Reshaping a minibinder for an SRPBCC family protein

The surface covered by the binder lies on an SRPBCC family protein from Actinomycetota. It spans a helix, a short helical turn, and nearby strands and loops, mixing hydrophobic side chains with lysines and arginines. All structures and binding effects described here are computed, and none is measured in a laboratory.

Target sequence: MAKARRTVTMAATPARVWELLADPHHMPRWWPGVARMEDVREDRFTQVFVTKKGRPVRVDFHLLASEPPGTDGSGSARRRWEQEIAGTPFQRVLSESITEIVLEPLAGEAGEAGGEAGERLEPARTRITIEQRQRLRGYSRTGGFLLRRATGAKLDEALEGLRRICR

Starting binder, 85 residues: EEEEDDESSSSSSSEAYAAALQASFEEAAERRLRNGIPFSEVYEDLDGFELAFEVAGGGGFDDDPVDEVFEALRRFLRRLLRRLR

Structure prediction before any mutation:
Amino acid sequence: MAKARRTVTMAATPARVWELLADPHHMPRWWPGVARMEDVREDRFTQVFVTKKGRPVRVDFHLLASEPPGTDGSGSARRRWEQEIAGTPFQRVLSESITEIVLEPLAGEAGEAGGEAGERLEPARTRITIEQRQRLRGYSRTGGFLLRRATGAKLDEALEGLRRICR
Amino acid sequence: EEEEDDESSSSSSSEAYAAALQASFEEAAERRLRNGIPFSEVYEDLDGFELAFEVAGGGGFDDDPVDEVFEALRRFLRRLLRRLR
């Protein structure tokens, strides 16, 4: 099992972050390597990656959980999806690929509240954790370590992209 | 219980990363062939692994050596096929 996890804090409300996460059409703006989305439905979506050689690769996903924050932006939120592997080229290499994103609300820091009327008095903050779990088949444990390292770097880029578009 | 990846990040280790990938795959490919997996499946597994790796990696420019590793692995497998005949 190769597992990568990254956690950051963003100066954005959980509701704002959720607006971006809950609509897969935003993924090309922040998820590395995604050129476009296809077949976005209530319970599934397809990412179209473009490889370094310029070839498009379609990766299909099944939504497992989608739990929004509270109506006022409070409470934890979660999205979880799995990659469809059976019947795809990934079938001989992967047996499992699951991604989960958890949003946790954070109160604004004391002593920094000083907003003016008509704008947010203090930006609410969100702790965002992305975890991706992948299980390789047919390769050595060394391959699992390398995949985990690559996945970790991808998650760093994804969170930085998300931070950029949440501004 | 799985350990976090806590190696210090170093872009100068791209060549070591590529070499480890190549060695790992070569060893796995030979093991699979020895265990009776058909050559065509081992070759297709390389394509699938490359795709999984590219999707996971997201890529910086330091990934260029990895592309050449996959091409070298394909040449390795073709050479192995000639020996098996």

Each mutant is compared with the parent, the best design so far. Swaps are always in the binder, and the residues they touch belong to the target.

E44Y replaces a glutamate in the binder's second helix that forms a salt bridge with target Arg92. Summary for E44Y: a predicted improvement. Tyr44 gives up the charge pairing but still lies against Arg92, perhaps because a flat ring suits arginine's broad side chain. This mutant becomes the parent.

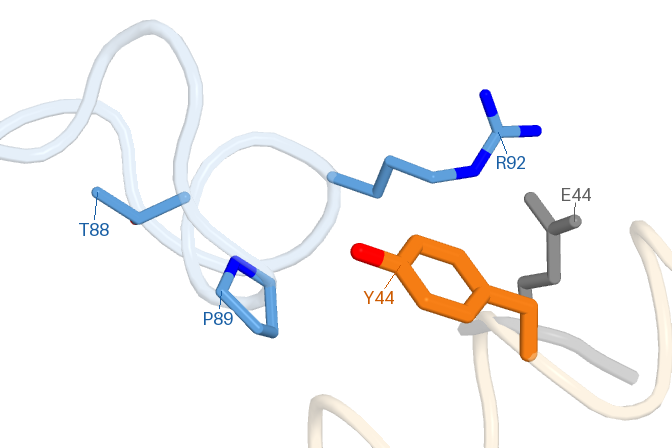
E44Y beside target Pro89 and Arg92, with the old side chain gray, the new one orange and target residues blue. Dashes in these pictures mark polar contacts in a single prediction; the description keeps to bonds found in a majority of the models.

A29I/R74Q changes Ala29 in the first helix, which has no lasting contact, and Arg74 in the third, which sits near target Lys53. The variant, modelled in complex with the target, is seemingly a much stronger binder. Ile29 reaches target Tyr139, while Gln74 removes a positive charge from beside another. Added packing, reduced repulsion or both could be responsible, and both swaps are carried forward.

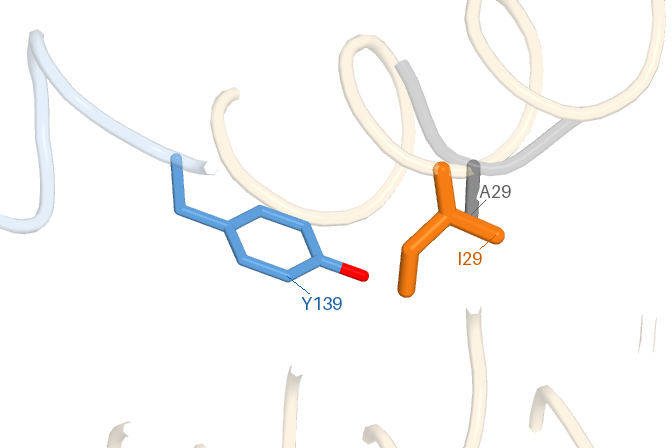
A29I near target Tyr139, with the old binder overlaid on the new pose.

S13V/V55I alters Ser13, which makes no regular contact, and Val55, which touches target Phe49, Val57 and Phe90 and hydrogen-bonds through its backbone to Lys154. Were the binder to take on both, the predicted result would be a large loss of binding. Ile55 keeps the hydrophobic neighbours but loses the hydrogen bond. Its extra bulk may fit poorly, though Val13 could also contribute.

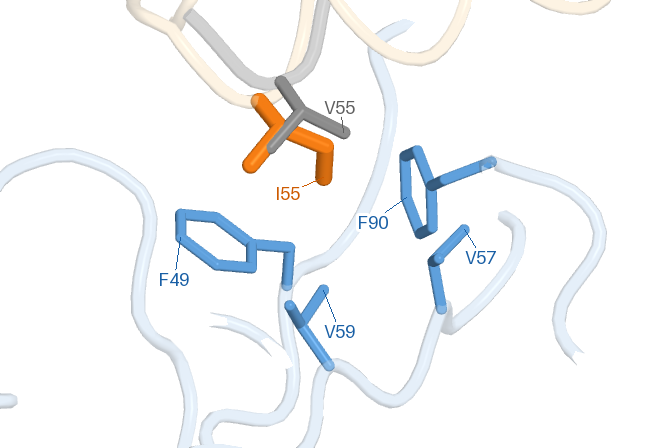
V55I among target Phe49, Val57, Val59 and Phe90.

S24A/L51K removes Ser24's hydrogen bond to target Thr142 and replaces Leu51, which rests on Arg55 and Phe90. Summary for this pair: a large predicted setback. No reliable pose emerges. Losing the hydroxyl or placing lysine near an arginine could each be costly.

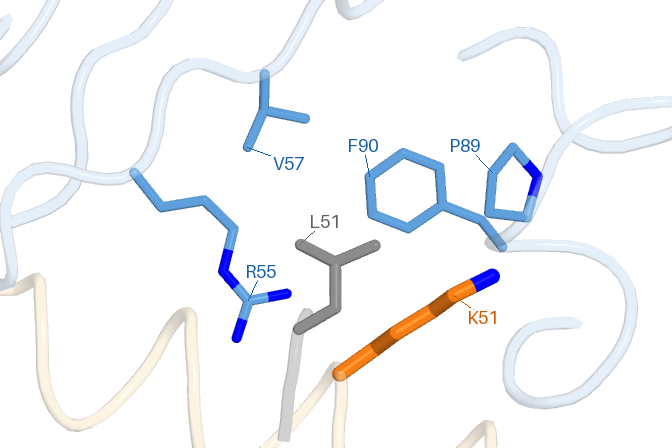
L51K overlaid on the parent's pose, near target Arg55, Val57 and Phe90.

A52L enlarges an alanine that only grazes target Phe90, Val93 and Leu147. The modelled mutant is seemingly a weaker binder. Leu52 reaches target Leu94 and Leu147, but the pose shifts, and binder Tyr17 and Ser24 lose hydrogen bonds to Arg149 and Thr142. There is probably too little room for leucine.

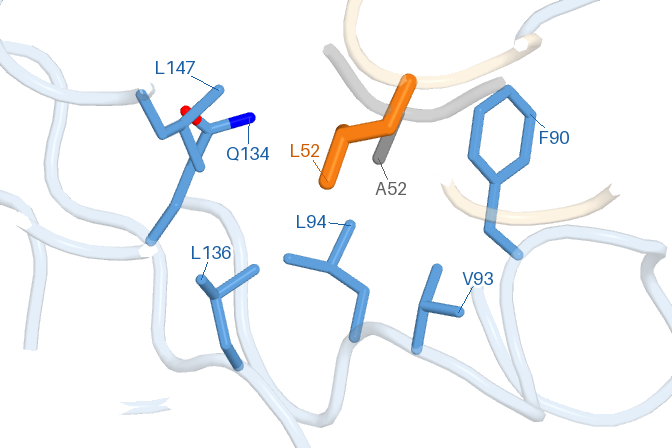
A52L near target Phe90, Val93, Leu94 and Leu147.

L21F/R32Q changes two first-helix residues, Leu21 against target Leu146 and Arg32 against Tyr139. With these swaps, the expected result would be a large loss of binding. Phe21 spreads onto target Thr142 and Gly143, and Gln32 stays on Tyr139, but the binder moves and the same two hydrogen bonds disappear. The ring may wedge the helices apart, although its effect is not isolated.

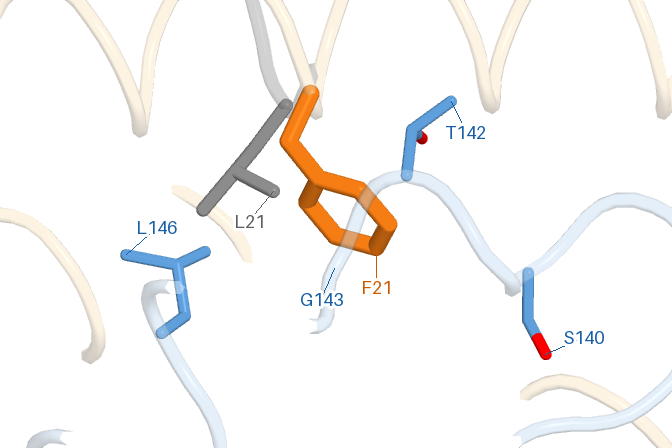
L21F near target Thr142, Gly143 and Leu146, with the old binder overlaid on the new pose.

L51N puts an amide in place of the leucine touching target Arg55 and Phe90. Summary for L51N: a predicted setback. Asn51 hydrogen-bonds to Arg55 but leaves Phe90. Together with the lysine mutant, this suggests that hydrophobic cover matters more here than a polar partner.

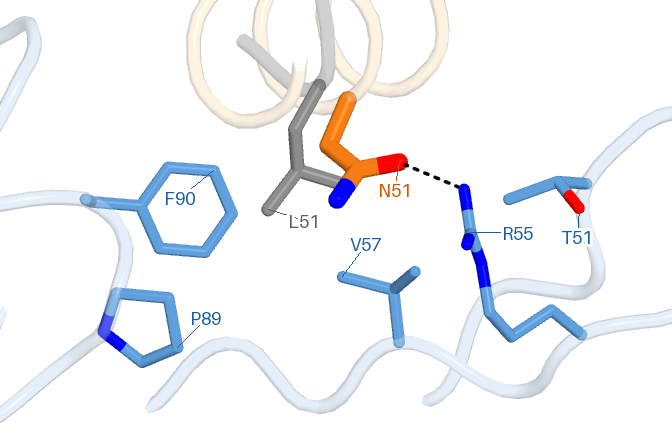
L51N beside target Arg55, Val57 and Phe90.

G58L adds a side chain to a loop glycine that skims target Lys52 and Ala150. In the modelled complex, this mutant appears to bind much more weakly. Leu58 meets target Gly33 and Phe49, while binder Glu54 loses its hydrogen bond to Thr51. The loop may need glycine's small size or flexibility.

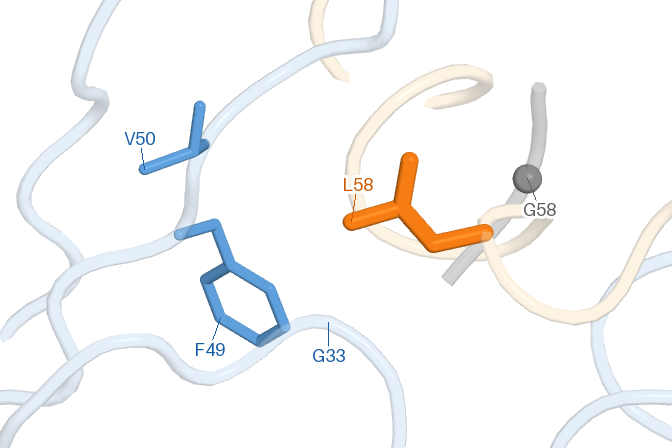
G58L near target Gly33 and Phe49, with the old binder overlaid on the new pose.

E41L replaces a glutamate that hardly contacts target Arg92 in the parent. Were the binder to adopt it, predicted binding would fall sharply. Leu41 packs against Arg92, yet the hydrogen bonds from binder Tyr17 and Ser24 are lost. A negative charge may be useful near the arginine, but the local contacts do not explain so large a change.

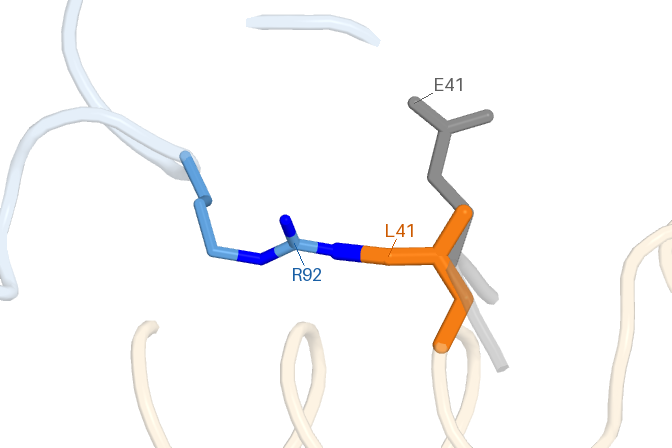
E41L beside target Arg92.

F53N/A56N changes Phe53, which lies on target Leu146 and Ala150, and Ala56, which brushes Leu147, Ala150, Thr151 and Lys154. Summary for F53N/A56N: a predicted improvement. Asn53 retains Leu146, and Asn56 hydrogen-bonds to target Gln134. The pose shifts, bringing binder Ala20 onto Phe145 and taking Ile29 off Tyr139. The new bond and the reseating may both help, and the pair enters the parent.

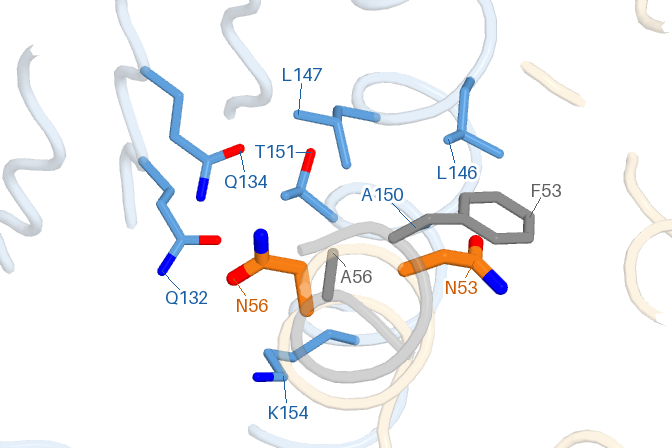
F53N/A56N near target Gln134, Leu146, Leu147 and Ala150.

L21F/Y44A alters Leu21, now against target Phe145 and Leu146, and Tyr44, against Arg92. The modelled variant is seemingly a much weaker binder. Ala44 still touches Arg92, but Phe21 trades Phe145 for Thr142, and binder Ser24 loses its hydrogen bonds there. Crowding at position 21 and reduced cover of Arg92 are both plausible causes.

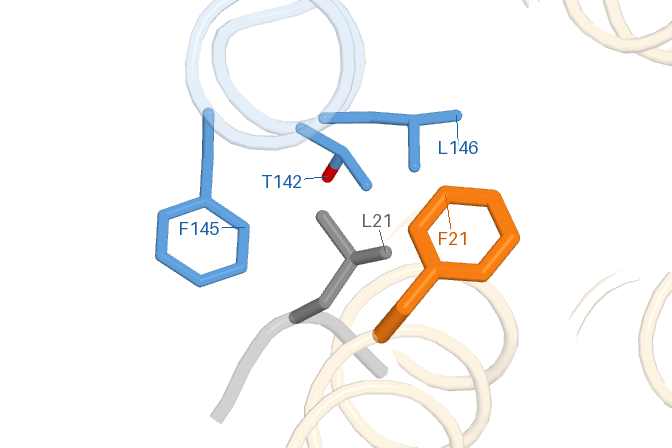
L21F near target Thr142, Phe145 and Leu146.

F49D/N56A replaces the binder's Phe49, nestled among target Val93, Leu136, Tyr139, Gly143 and Leu146, and Asn56, the partner of Gln134. The computed result would be a large loss of binding. The complex cannot be placed with confidence. Burying aspartate in a hydrophobic pocket is a likely cause, alongside the missing amide.

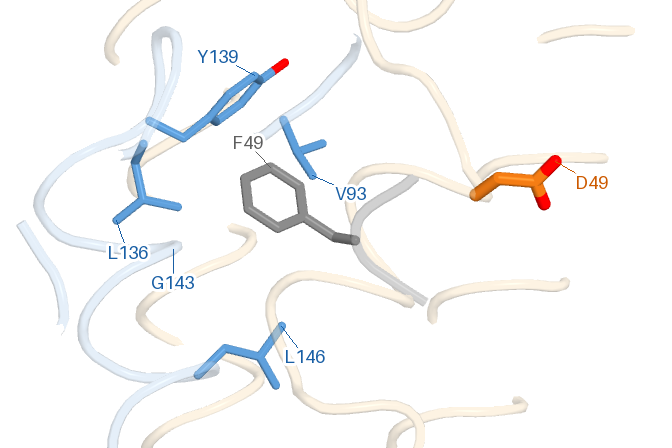
F49D overlaid on the parent's pose, among target Val93, Leu136, Tyr139 and Leu146.

D6Q/F49V changes Asp6, a loop residue without a persistent contact, and the same pocket-filling phenylalanine. Summary for D6Q/F49V: a large predicted setback. Gln6 remains unengaged, and Val49 reaches only Val93 and Tyr139. Hydrophobic character alone seems insufficient, since valine leaves much of the pocket untouched.

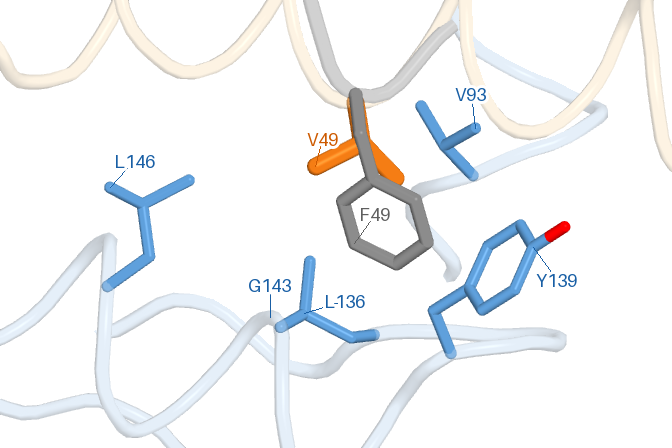
F49V among target Val93, Leu136, Tyr139 and Leu146.

L21F/N56A swaps the leucine on target Phe145 and Leu146 and the asparagine bonded to Gln134. Modelled with the target, the mutant looks a much weaker binder. Phe21 again leaves Phe145 for Thr142, and Ala56 cannot make the side-chain hydrogen bond. Either loss could matter.

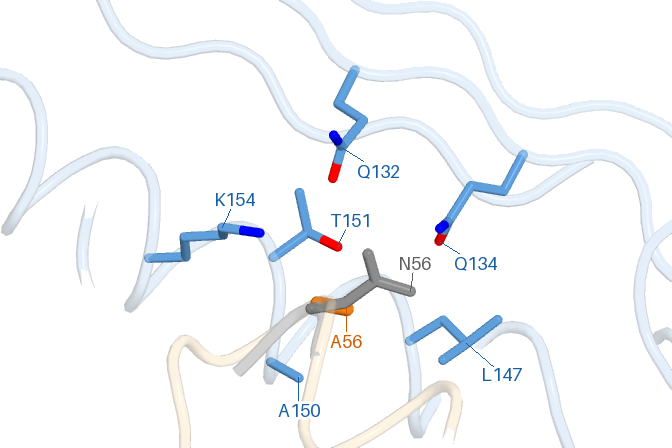
N56A near target Gln134, Leu147, Thr151 and Lys154.

E1D/A52P changes the terminal Glu1, which has no stable contact, and Ala52, lightly touching target Phe90, Val93 and Leu147. Were the binder to carry both, a large loss of binding would be expected. No dependable pose is found. Proline is the likelier cause, because it lacks the backbone hydrogen that a mid-helix position needs.

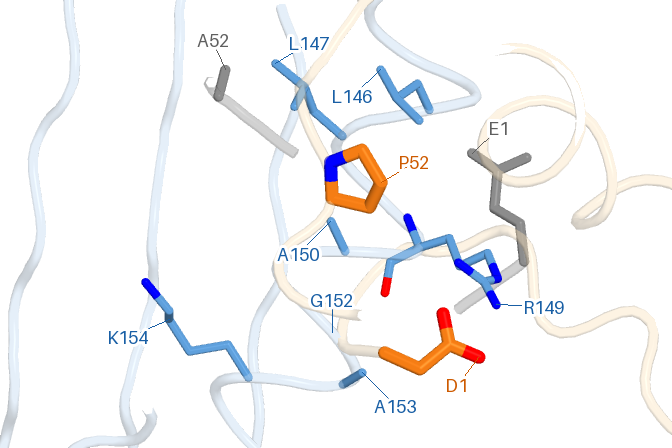
E1D/A52P overlaid on the parent's pose, with target Leu146, Leu147, Ala150 and Lys154 drawn.

F49D/V55I alters the binder's pocket-filling Phe49 and its Val55, which contacts target Phe49, Phe90 and Lys154. Summary for F49D/V55I: a large predicted setback. The pose is again uncertain. Both mutants containing Asp49 behave this way, which points to the buried charge, though Ile55 may add to the damage.

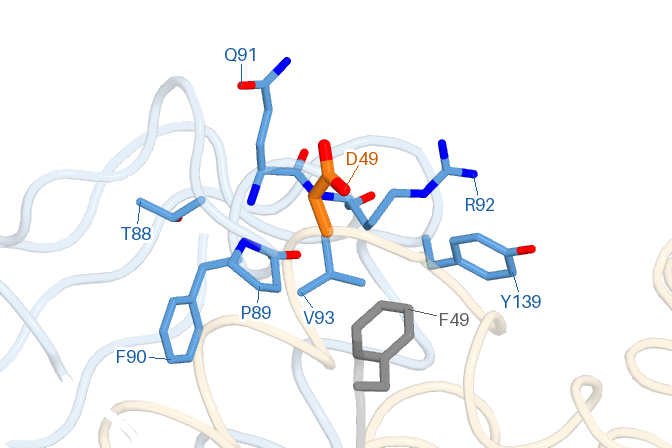
F49D overlaid on the parent's pose, near target Phe90, Arg92, Val93 and Tyr139.

V55I/N56A changes neighbours whose hydrogen bonds go to target Lys154 and Gln134, respectively. The modelled variant seemingly binds much more weakly. Ile55 adds contact with target Val57, but both bonds vanish. The extra packing apparently cannot make up for them.

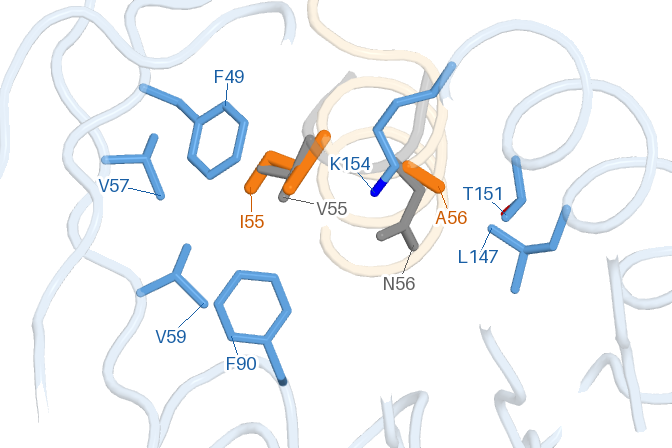
V55I/N56A near target Phe49, Val57, Phe90 and Lys154.

The best design overall carries A29I/E44Y/F53N/A56N/R74Q. It has a confidently modelled interface and is predicted to bind far better than the starting binder.

Final binder: EEEEDDESSSSSSSEAYAAALQASFEEAIERRLRNGIPFSEVYYDLDGFELANEVNGGGGFDDDPVDEVFEALQRFLRRLLRRLR

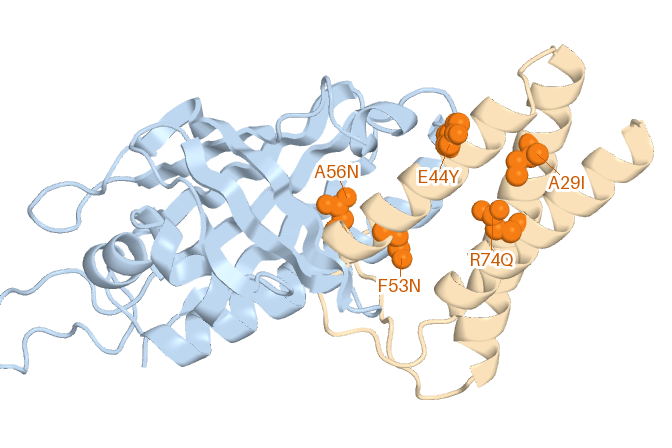
The final complex, with the target pale blue, the binder pale orange and the changed side chains as orange spheres.

Against this target, the predictions favor a hydrophobic centre of closely fitted side chains. Binder position 49 suits a large aromatic ring in the pocket formed by target Val93, Leu136, Tyr139 and Leu146. Leu51 and Val55 cover target Phe90, Leu21 lies on Phe145 and Leu146, and Ala52 and Gly58 are best left small.

Around that centre, the models favor binder Tyr44 and Glu41 near target Arg92, Ser24 bonded to Thr142, and Asn56 bonded to Gln134. Asn56 arrives together with Asn53, and Ile29 with a neutral Gln74, so the credit within each pair stays shared.

The predictions argue against charged or small residues at position 49, polar ones at 51, proline at 52, and extra bulk at 52 or 58. Phe21 and Ile55 also appear only in poorer mutants, though never alone. A new hydrophobic contact tends not to pay when it disturbs the hydrogen bonds around it.